A largely hydrophobic protein surface interrupted by lysines poses a double problem: a binder has to cover the nonpolar side chains while leaving the charges with water or a partner. The site considered here, on an FkbM family methyltransferase from Saprospiraceae, was such a surface, and the binder was a 76-residue minibinder with three helices. All structures and outcomes below came from computation, with nothing measured in the laboratory.

Target sequence: MLLFKSFWINLIVKTKIILWHDQIKWIVSRDFQSTKNPYYYGISDKEEFQLIDLVCKPGDVFFDIGANIGLYSIYFSKIKKLQCYQFEPNESARAINLKIQVLNAITHLNTLLPYALSNKNGQSYFTNNQDINNHLSDQVTGLKVDVKRLDDLNDLPQAHIIKIDTELEDYKVLLGAHRFLQSQCLKAIILEYNKSELQKVINLLSNYSFECIRMNKYKIIPNEDFQPSIAGNLLFIKRNLKL

Starting binder: MAGLSPEERHRVIEAAARELGREVAEVYGLDEEDAYYHALLFLLVRDHKSGDWEAKLERLLSMVRAERAARERERR

Here is the predicted structure of the unmutated complex.
Amino acid sequence: MLLFKSFWINLIVKTKIILWHDQIKWIVSRDFQSTKNPYYYGISDKEEFQLIDLVCKPGDVFFDIGANIGLYSIYFSKIKKLQCYQFEPNESARAINLKIQVLNAITHLNTLLPYALSNKNGQSYFTNNQDINNHLSDQVTGLKVDVKRLDDLNDLPQAHIIKIDTELEDYKVLLGAHRFLQSQCLKAIILEYNKSELQKVINLLSNYSFECIRMNKYKIIPNEDFQPSIAGNLLFIKRNLKL
Amino acid sequence: MAGLSPEERHRVIEAAARELGREVAEVYGLDEEDAYYHALLFLLVRDHKSGDWEAKLERLLSMVRAERAARERERR
Repeated sequence: MLLFKSFWINLIVKTKIILWHDQIKWIVSRDFQSTKNPYYYGISDKEEFQLIDLVCKPGDVFFDIGANIGLYSIYFSKIKKLQCYQFEPNESARAINLKIQVLNAITHLNTLLPYALSNKNGQSYFTNNQDINNHLSDQVTGLKVDVKRLDDLNDLPQAHIIKIDTELEDYKVLLGAHRFLQSQCLKAIILEYNKSELQKVINLLSNYSFECIRMNKYKIIPNEDFQPSIAGNLLFIKRNLKL
Repeated sequence: MAGLSPEERHRVIEAAARELGREVAEVYGLDEEDAYYHALLFLLVRDHKSGDWEAKLERLLSMVRAERAARERERR
């Protein structure tokens, strides 16, 4: 109550609310760099966006693993009416994610879950003074997060599209996701390029009938050399996917 | 508010936020669109968490209007 004017001034100085793609109210915060991504990365210019946009239908289920502030899920729920299941262990990112959702009236199309996903259930810590790793840590500082196998989450629908961005742990997420990878509903998988795990990922996804591709102006191009996109991802589609 | 779709409820809150933002911007010399969007976020978050956004709006409007009246007395 003291300095009610200062309350409004401080809000406006720290954050901006902009109109992104002419339709999406977006939060840009000085204190959270991921919120600046719409200024620096045109999401519609990325191969990841082109793939999802090409294959999705209204009502399709999108799993956004490592969603952060929800760039993809917010866009695709608002614009394409996808049912988005977002997995993000960072509470600060989830708070901004939710605020953007309410600004756009899309909370009913988004389920925001606080889990890190892997090949095992458990708990892990991320510390302020050390590199983040994906094994259970006995470090007592930082964020404590629940780690789950996707297969053990029984209340989830089958996914039509899965995007994984877990900072080099994507292969472990796949190892925990058999029920979803074998589903006939699954059209596309996007995950981070990781040279040390590349052949394992290719072999695994080939066993589920996925092939690696690139996108060029909404056209699917074979990716026999397994080259990452500019954003550093590999893109996979179901063989013989009908569009 | 009962029986409104989420979109209808959102539009009602947008209109309220527009009114609050306009008055805040005028009284405090702030950009009207910035004041509107922050008012909107504040009311929508309150609605999502507890549903009592109307009572909060009323208190905020009363504070802004009291400040306007105080400033008008000082100018005279």

In the starting model, binder helix 2 ran across the site, placing His38 against target Trp8, Leu11 and Ile12, and Leu41 against target Ile17, Lys99 and Leu103. Helix 1 supplied a salt bridge from Glu14 to target Lys25, and helix 3 covered target Phe4. Each candidate carried one or more swaps in the working design, meaning the best binder so far, and was compared with it.

The first candidate, with p.Tyr37Glu, p.Lys49Asp, p.Val64Ala and p.Arg71Glu, was predicted to bind about on par with the start. Glu37 kept the tyrosine's contact with target Ile17 and formed a salt bridge to target Lys25, but binder Glu14 lost its own bridge to that lysine, so one ion pair replaced another. Removing Arg71 relieved a like-charge approach to target Lys5, while Ala64 only grazed target Phe4. Gains and losses may have cancelled, and the starting design was kept.

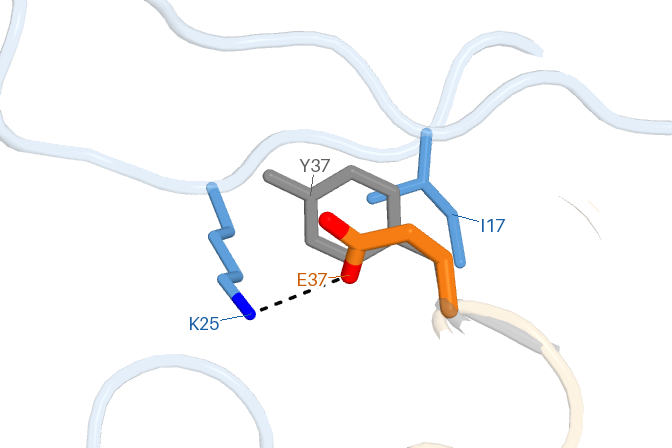
The p.Tyr37Glu swap beside target Ile17 and Lys25, with the old side chain gray, the new one orange and target residues blue. The close-ups each come from a single predicted structure, whose polar contacts are dashed; the text follows the consensus of the predictions, so the two can differ.

For p.Asp34Phe, the prediction was, in short, far worse. Asp34 had rested against target Ile12, and with phenylalanine there the binder could not be placed reliably. A neighboring isoleucine might seem to invite a hydrophobic ring, but this spot probably favored the small size or the charge of aspartate.

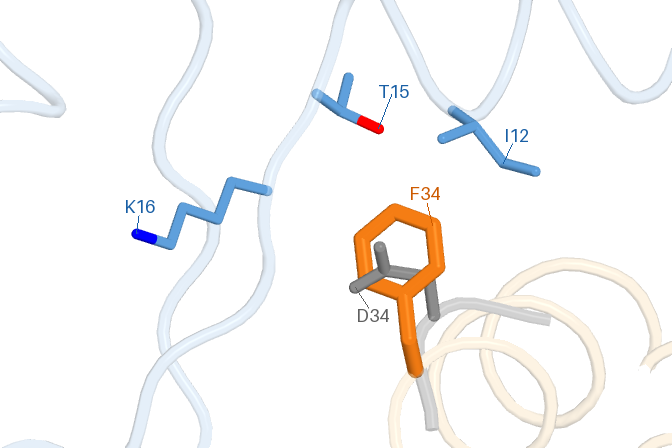
The p.Asp34Phe swap with target Ile12, Thr15 and Lys16.

After p.His10Gly, p.Leu40Gly, p.Leu41Lys and p.Leu44Ile, the binder showed a large loss in predicted affinity and had no dependable binding mode. All four original residues had touched target Leu103, and His10 had also hydrogen-bonded to its backbone. The glycines removed side chains and may have loosened the helices, while lysine brought positive charge toward target Lys99. No single swap could be blamed.

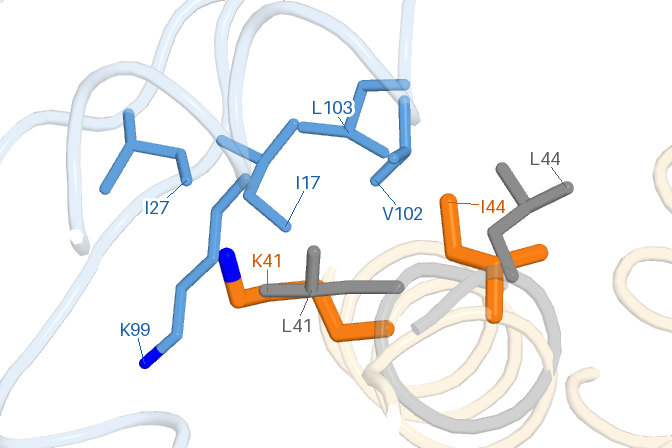
The p.Leu41Lys and p.Leu44Ile swaps, laid onto the earlier pose, with target Ile17, Ile27, Lys99, Val102 and Leu103.

Carrying p.Glu7Asp, the binder was expected to attach about as firmly as before. Glu7, on helix 1, had only brushed target His108, and the shorter aspartate made no lasting contact. Little seemed to depend on that touch, and the swap was not retained.

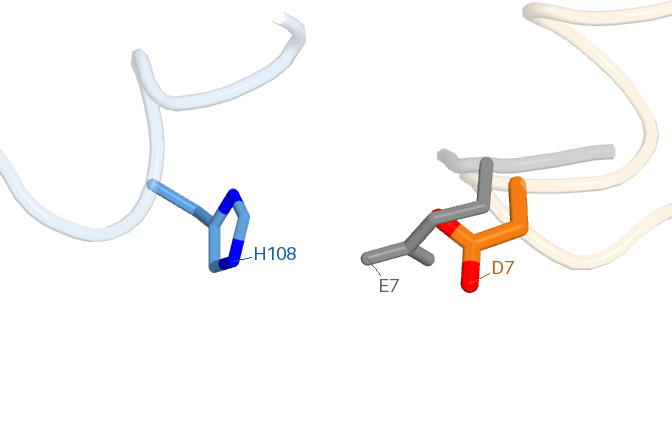
The p.Glu7Asp swap near target His108.

The pair p.Glu14Lys and p.Val64Ala gave a much poorer predicted binder, with no trustworthy model of the complex. Val64 had contacted target Phe4, but alanine there had been tolerated in the first candidate, so suspicion fell on the charge reversal. That earlier candidate had offered target Lys25 a substitute acid, whereas this one confronted it with another lysine.

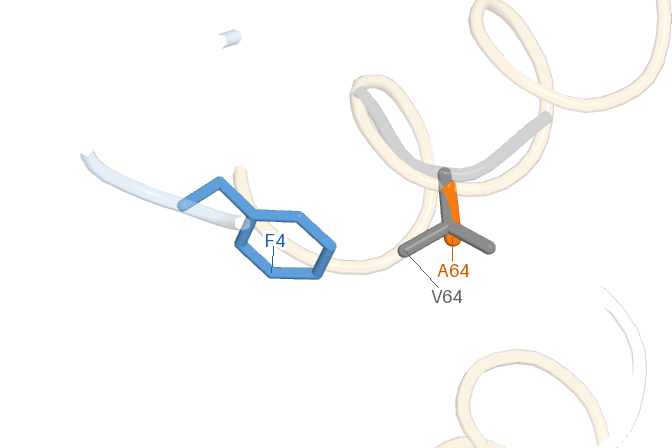
The p.Val64Ala swap beside target Phe4.

In a word, the computed verdict on p.Leu44Ala was better. Leu44, on helix 2, had lain against target Val102 and Leu103, and alanine retained only the valine contact. Farther along the interface, however, binder His38 gained a hydrogen bond to the backbone of target Thr15 and a contact with target Ile17. The smaller side chain may have let the helix settle more favorably. This candidate became the working design.

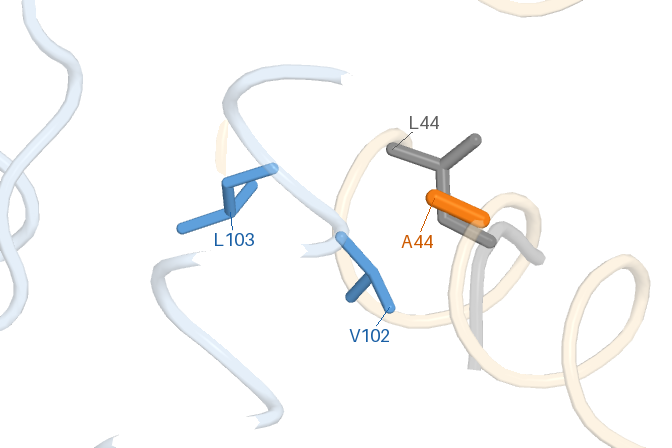
The p.Leu44Ala swap with target Val102 and Leu103.

After p.Val24Ile, p.Ala35Val and p.His48Tyr, the binder showed a gain in predicted affinity. Ile24 kept the valine's contact with target Trp8 and also reached target Phe4. Val35 pressed against that same tryptophan, which alanine had scarcely reached, and Tyr48 covered target Leu98, Val102 and Thr107, as histidine had. Meanwhile, binder Leu30 shifted from target Ile12 to Ile9. Modestly larger side chains plausibly improved the fit, although their contributions could not be separated. All three were carried forward.

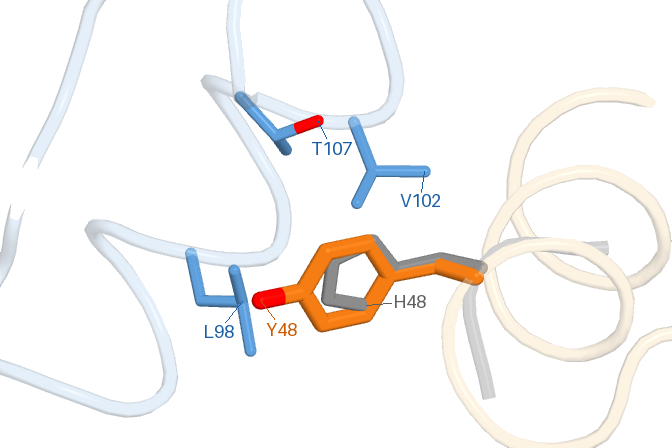
The p.His48Tyr swap against target Leu98, Val102 and Thr107.

With p.Tyr37Met and p.Ala39Tyr, the binder was expected to hold far less firmly, and no convincing complex emerged. Tyr37 had lain across target Ile17 and Lys25, while Ala39 had touched target Trp8. Methionine could in principle supply similar nonpolar contact, but a tyrosine ring in place of a methyl group may have crowded the tryptophan.

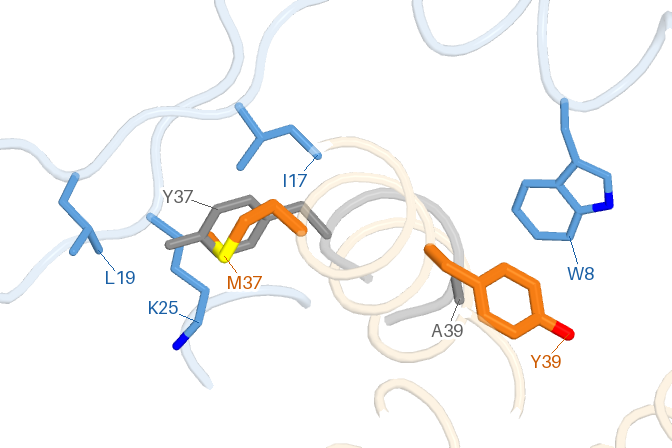
The p.Tyr37Met and p.Ala39Tyr swaps, laid onto the earlier pose, with target Trp8, Ile17, Leu19 and Lys25.

The candidate with p.His38Asn and p.Leu41Met was predicted to be a far poorer binder, and its position on the target was uncertain. His38 had touched target Trp8, Leu11, Ile12, Thr15 and Ile17, besides making its backbone hydrogen bond, and Leu41 had sat among target Ile17, Lys99 and Leu103. Asparagine can form hydrogen bonds but lacks the ring, and methionine is hydrophobic but lacks leucine's branch. Either change of shape could have been responsible.

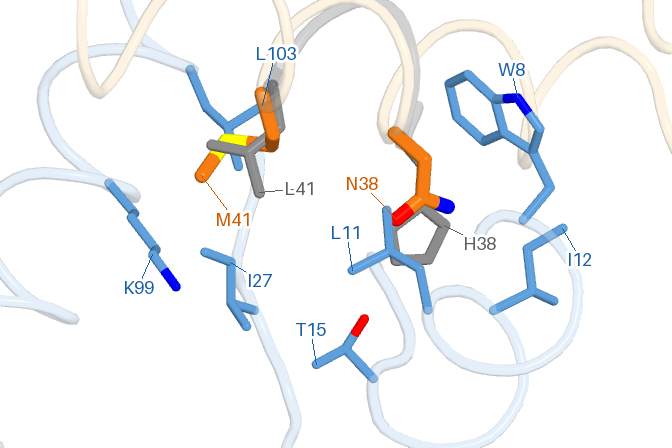
The p.His38Asn and p.Leu41Met swaps with target Trp8, Leu11, Ile12, Thr15, Ile27, Lys99 and Leu103.

The forecast for p.Leu30Ser came down to two words: much worse. Leu30, in the loop between the first two helices, had leaned on target Ile9, and the serine variant could not be positioned with confidence. A small polar side chain presumably failed to cover this hydrophobic stretch, or to support the loop itself.

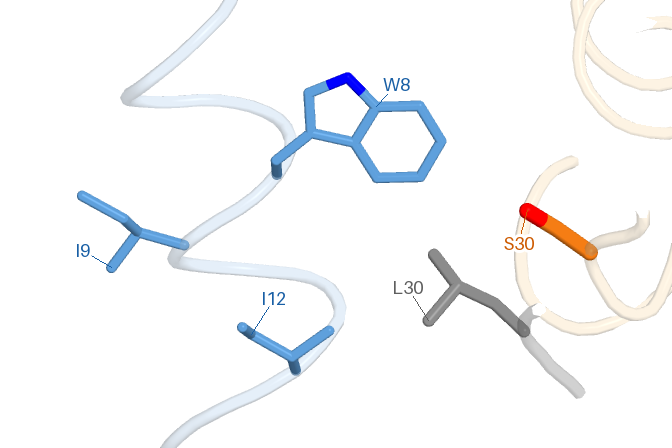
The p.Leu30Ser swap near target Trp8, Ile9 and Ile12.

After p.Leu20Ala and p.Arg59Glu, computed affinity rose above that of the working design. Neither position had a steady target contact before or after, so direct contacts did not explain the gain. Elsewhere, binder Tyr28 and Leu30 both reached target Trp8, and the Tyr28 backbone hydrogen-bonded to target Lys5, which was no longer close to binder Arg71. Binder Ile24 and Leu60 lost touch with target Phe4. These shifts suggested an indirect adjustment of the helical bundle, and both swaps were kept.

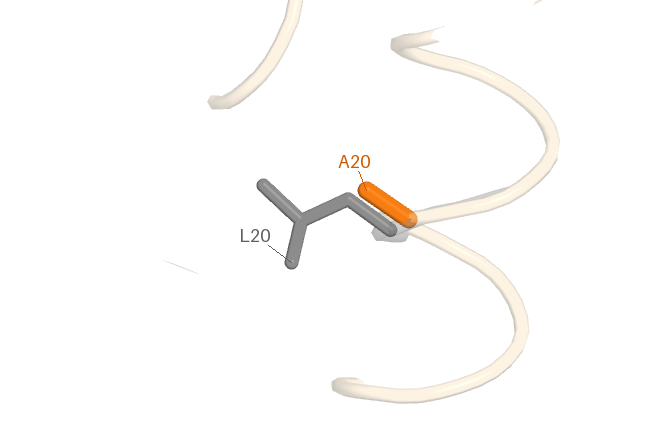
The p.Leu20Ala swap, with no target residue close enough to be drawn.

Carrying p.Tyr37Glu and p.His38Gly, the binder was predicted to attach much more weakly and found no reliable seat. Glutamate had already replaced Tyr37 beside target Ile17 and Lys25 without net harm in the first candidate. The likelier cause was therefore glycine, which removed the histidine's broad packing and its bond to target Thr15, and which also tends to destabilize helices.

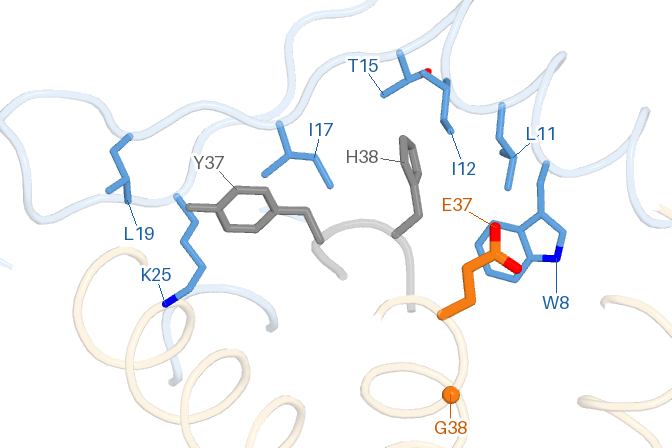
The p.His38Gly and p.Tyr37Glu swaps, laid onto the earlier pose, with target Trp8, Leu11, Ile12, Thr15, Ile17, Leu19 and Lys25.

Together, p.Tyr37Met, p.Glu54Arg, p.Met63Glu and p.Val64Ala made a better predicted binder. Met37 preserved the contacts with target Ile17 and Lys25, which pointed to p.Ala39Tyr as the trouble in the earlier pairing. Glu63 touched target Phe4, as methionine had, and added target Leu3, whose backbone gained a hydrogen bond from binder Tyr28. Positions 54 and 64 made no steady contact in either form, and binder Glu67 left target Met1. The credit belonged to the group, and all four swaps entered the working design.

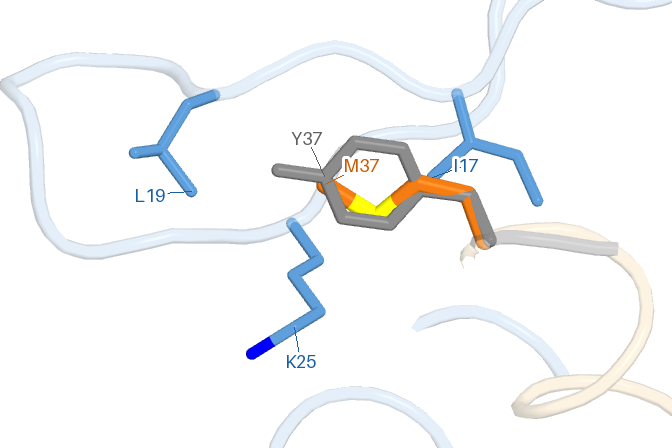
The p.Tyr37Met swap with target Ile17, Leu19 and Lys25.

Put briefly, p.Leu41Glu was predicted to be far worse. Leucine had nestled among target Ile17, Ile27, Lys99 and Leu103. Glutamate formed a salt bridge with the lysine and still touched target Leu103, but lost both isoleucines. Binder Leu60 and Glu63 also parted from target Trp8 and Phe4, respectively. The new ion pair apparently could not repay the lost packing and the cost of drawing a carboxylate out of water.

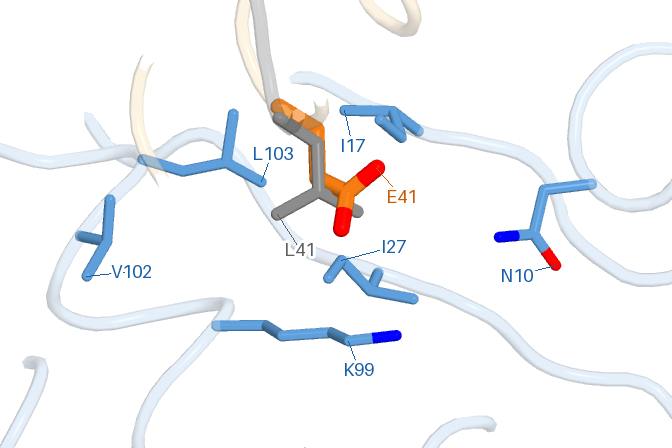
The p.Leu41Glu swap among target Asn10, Ile17, Ile27, Lys99, Val102 and Leu103.

After p.Tyr28Phe, p.Leu41Phe and p.Phe42Tyr, modelled affinity fell sharply, and no credible arrangement of the two proteins remained. Phe28 lacked the hydroxyl available for bonding to the backbone of target Leu3, and Phe41 put a ring where leucine had fitted. Tyr42 added a hydroxyl where phenylalanine had met target Phe7, Trp8 and Leu11. Each swap looked conservative, yet any of them might have spoiled the fit.

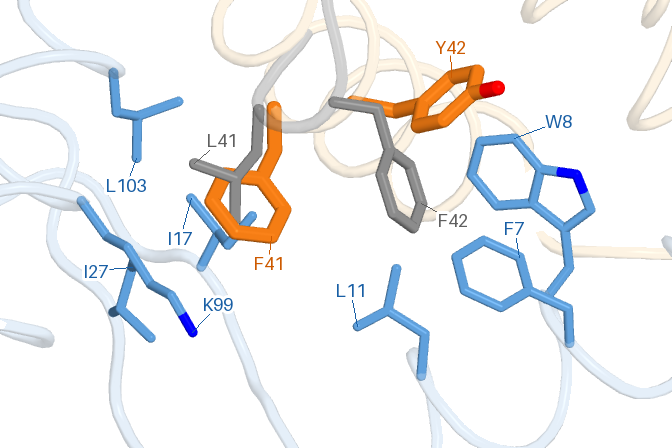
The p.Leu41Phe and p.Phe42Tyr swaps with target Phe7, Trp8, Leu11, Ile17, Ile27, Lys99 and Leu103.

Bearing p.Ala39Met and p.Leu60Phe, the binder was expected to attach less firmly. Met39 made fuller contact with target Trp8 than alanine had, and Phe60 kept that tryptophan while trading target Leu3 for Phe7. Target Leu3 also lost its hydrogen bond from binder Tyr28 and its contact with binder Glu63. The added bulk may have displaced the target's N-terminal segment, and neither swap was kept.

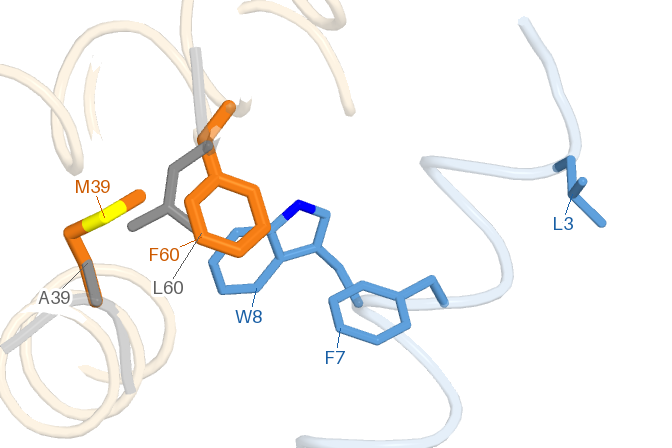
The p.Leu60Phe and p.Ala39Met swaps with target Leu3, Phe7 and Trp8.

The best design overall thus carried p.Leu20Ala, p.Val24Ile, p.Ala35Val, p.Tyr37Met, p.Leu44Ala, p.His48Tyr, p.Glu54Arg, p.Arg59Glu, p.Met63Glu and p.Val64Ala. It was predicted to bind far better than the start, and its interface was modelled with confidence.

Final binder: MAGLSPEERHRVIEAAAREAGREIAEVYGLDEEDVYMHALLFLAVRDYKSGDWRAKLEELLSEARAERAARERERR

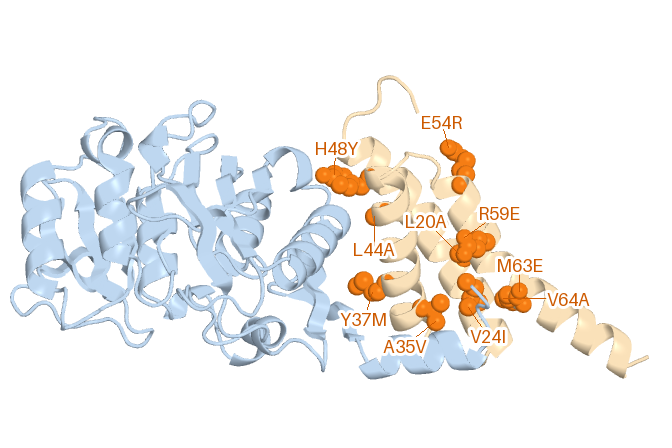
The final complex, with the target pale blue, the binder pale orange and side chains that differ from the start shown as orange spheres.

For this target, the predictions favored an interface built around binder helix 2. At its center, His38 combined ring packing with a hydrogen bond to the backbone of target Thr15, Leu41 filled the hydrophobic space between target Ile17, Ile27 and Leu103, and Phe42 met the target's aromatic residues. Medium-sized nonpolar side chains at binder positions 24, 30 and 35 surrounded target Trp8, while binder Tyr28, Leu60 and Glu63 held the target's N-terminal region. Toward target Val102, the preferred binder had a small residue at 44 and a ring at 48. Binder Glu14 and Asp34 paired with target Lys25 and Lys16, respectively, and position 37 accepted several kinds of side chain.

The predictions argued against charge at binder position 41, even with a salt bridge on offer, against serine at 30 and against phenylalanine at 34. Less directly, because the swaps came in groups, they also discouraged replacing His38, placing positive charge at 14 and adding bulk at 39.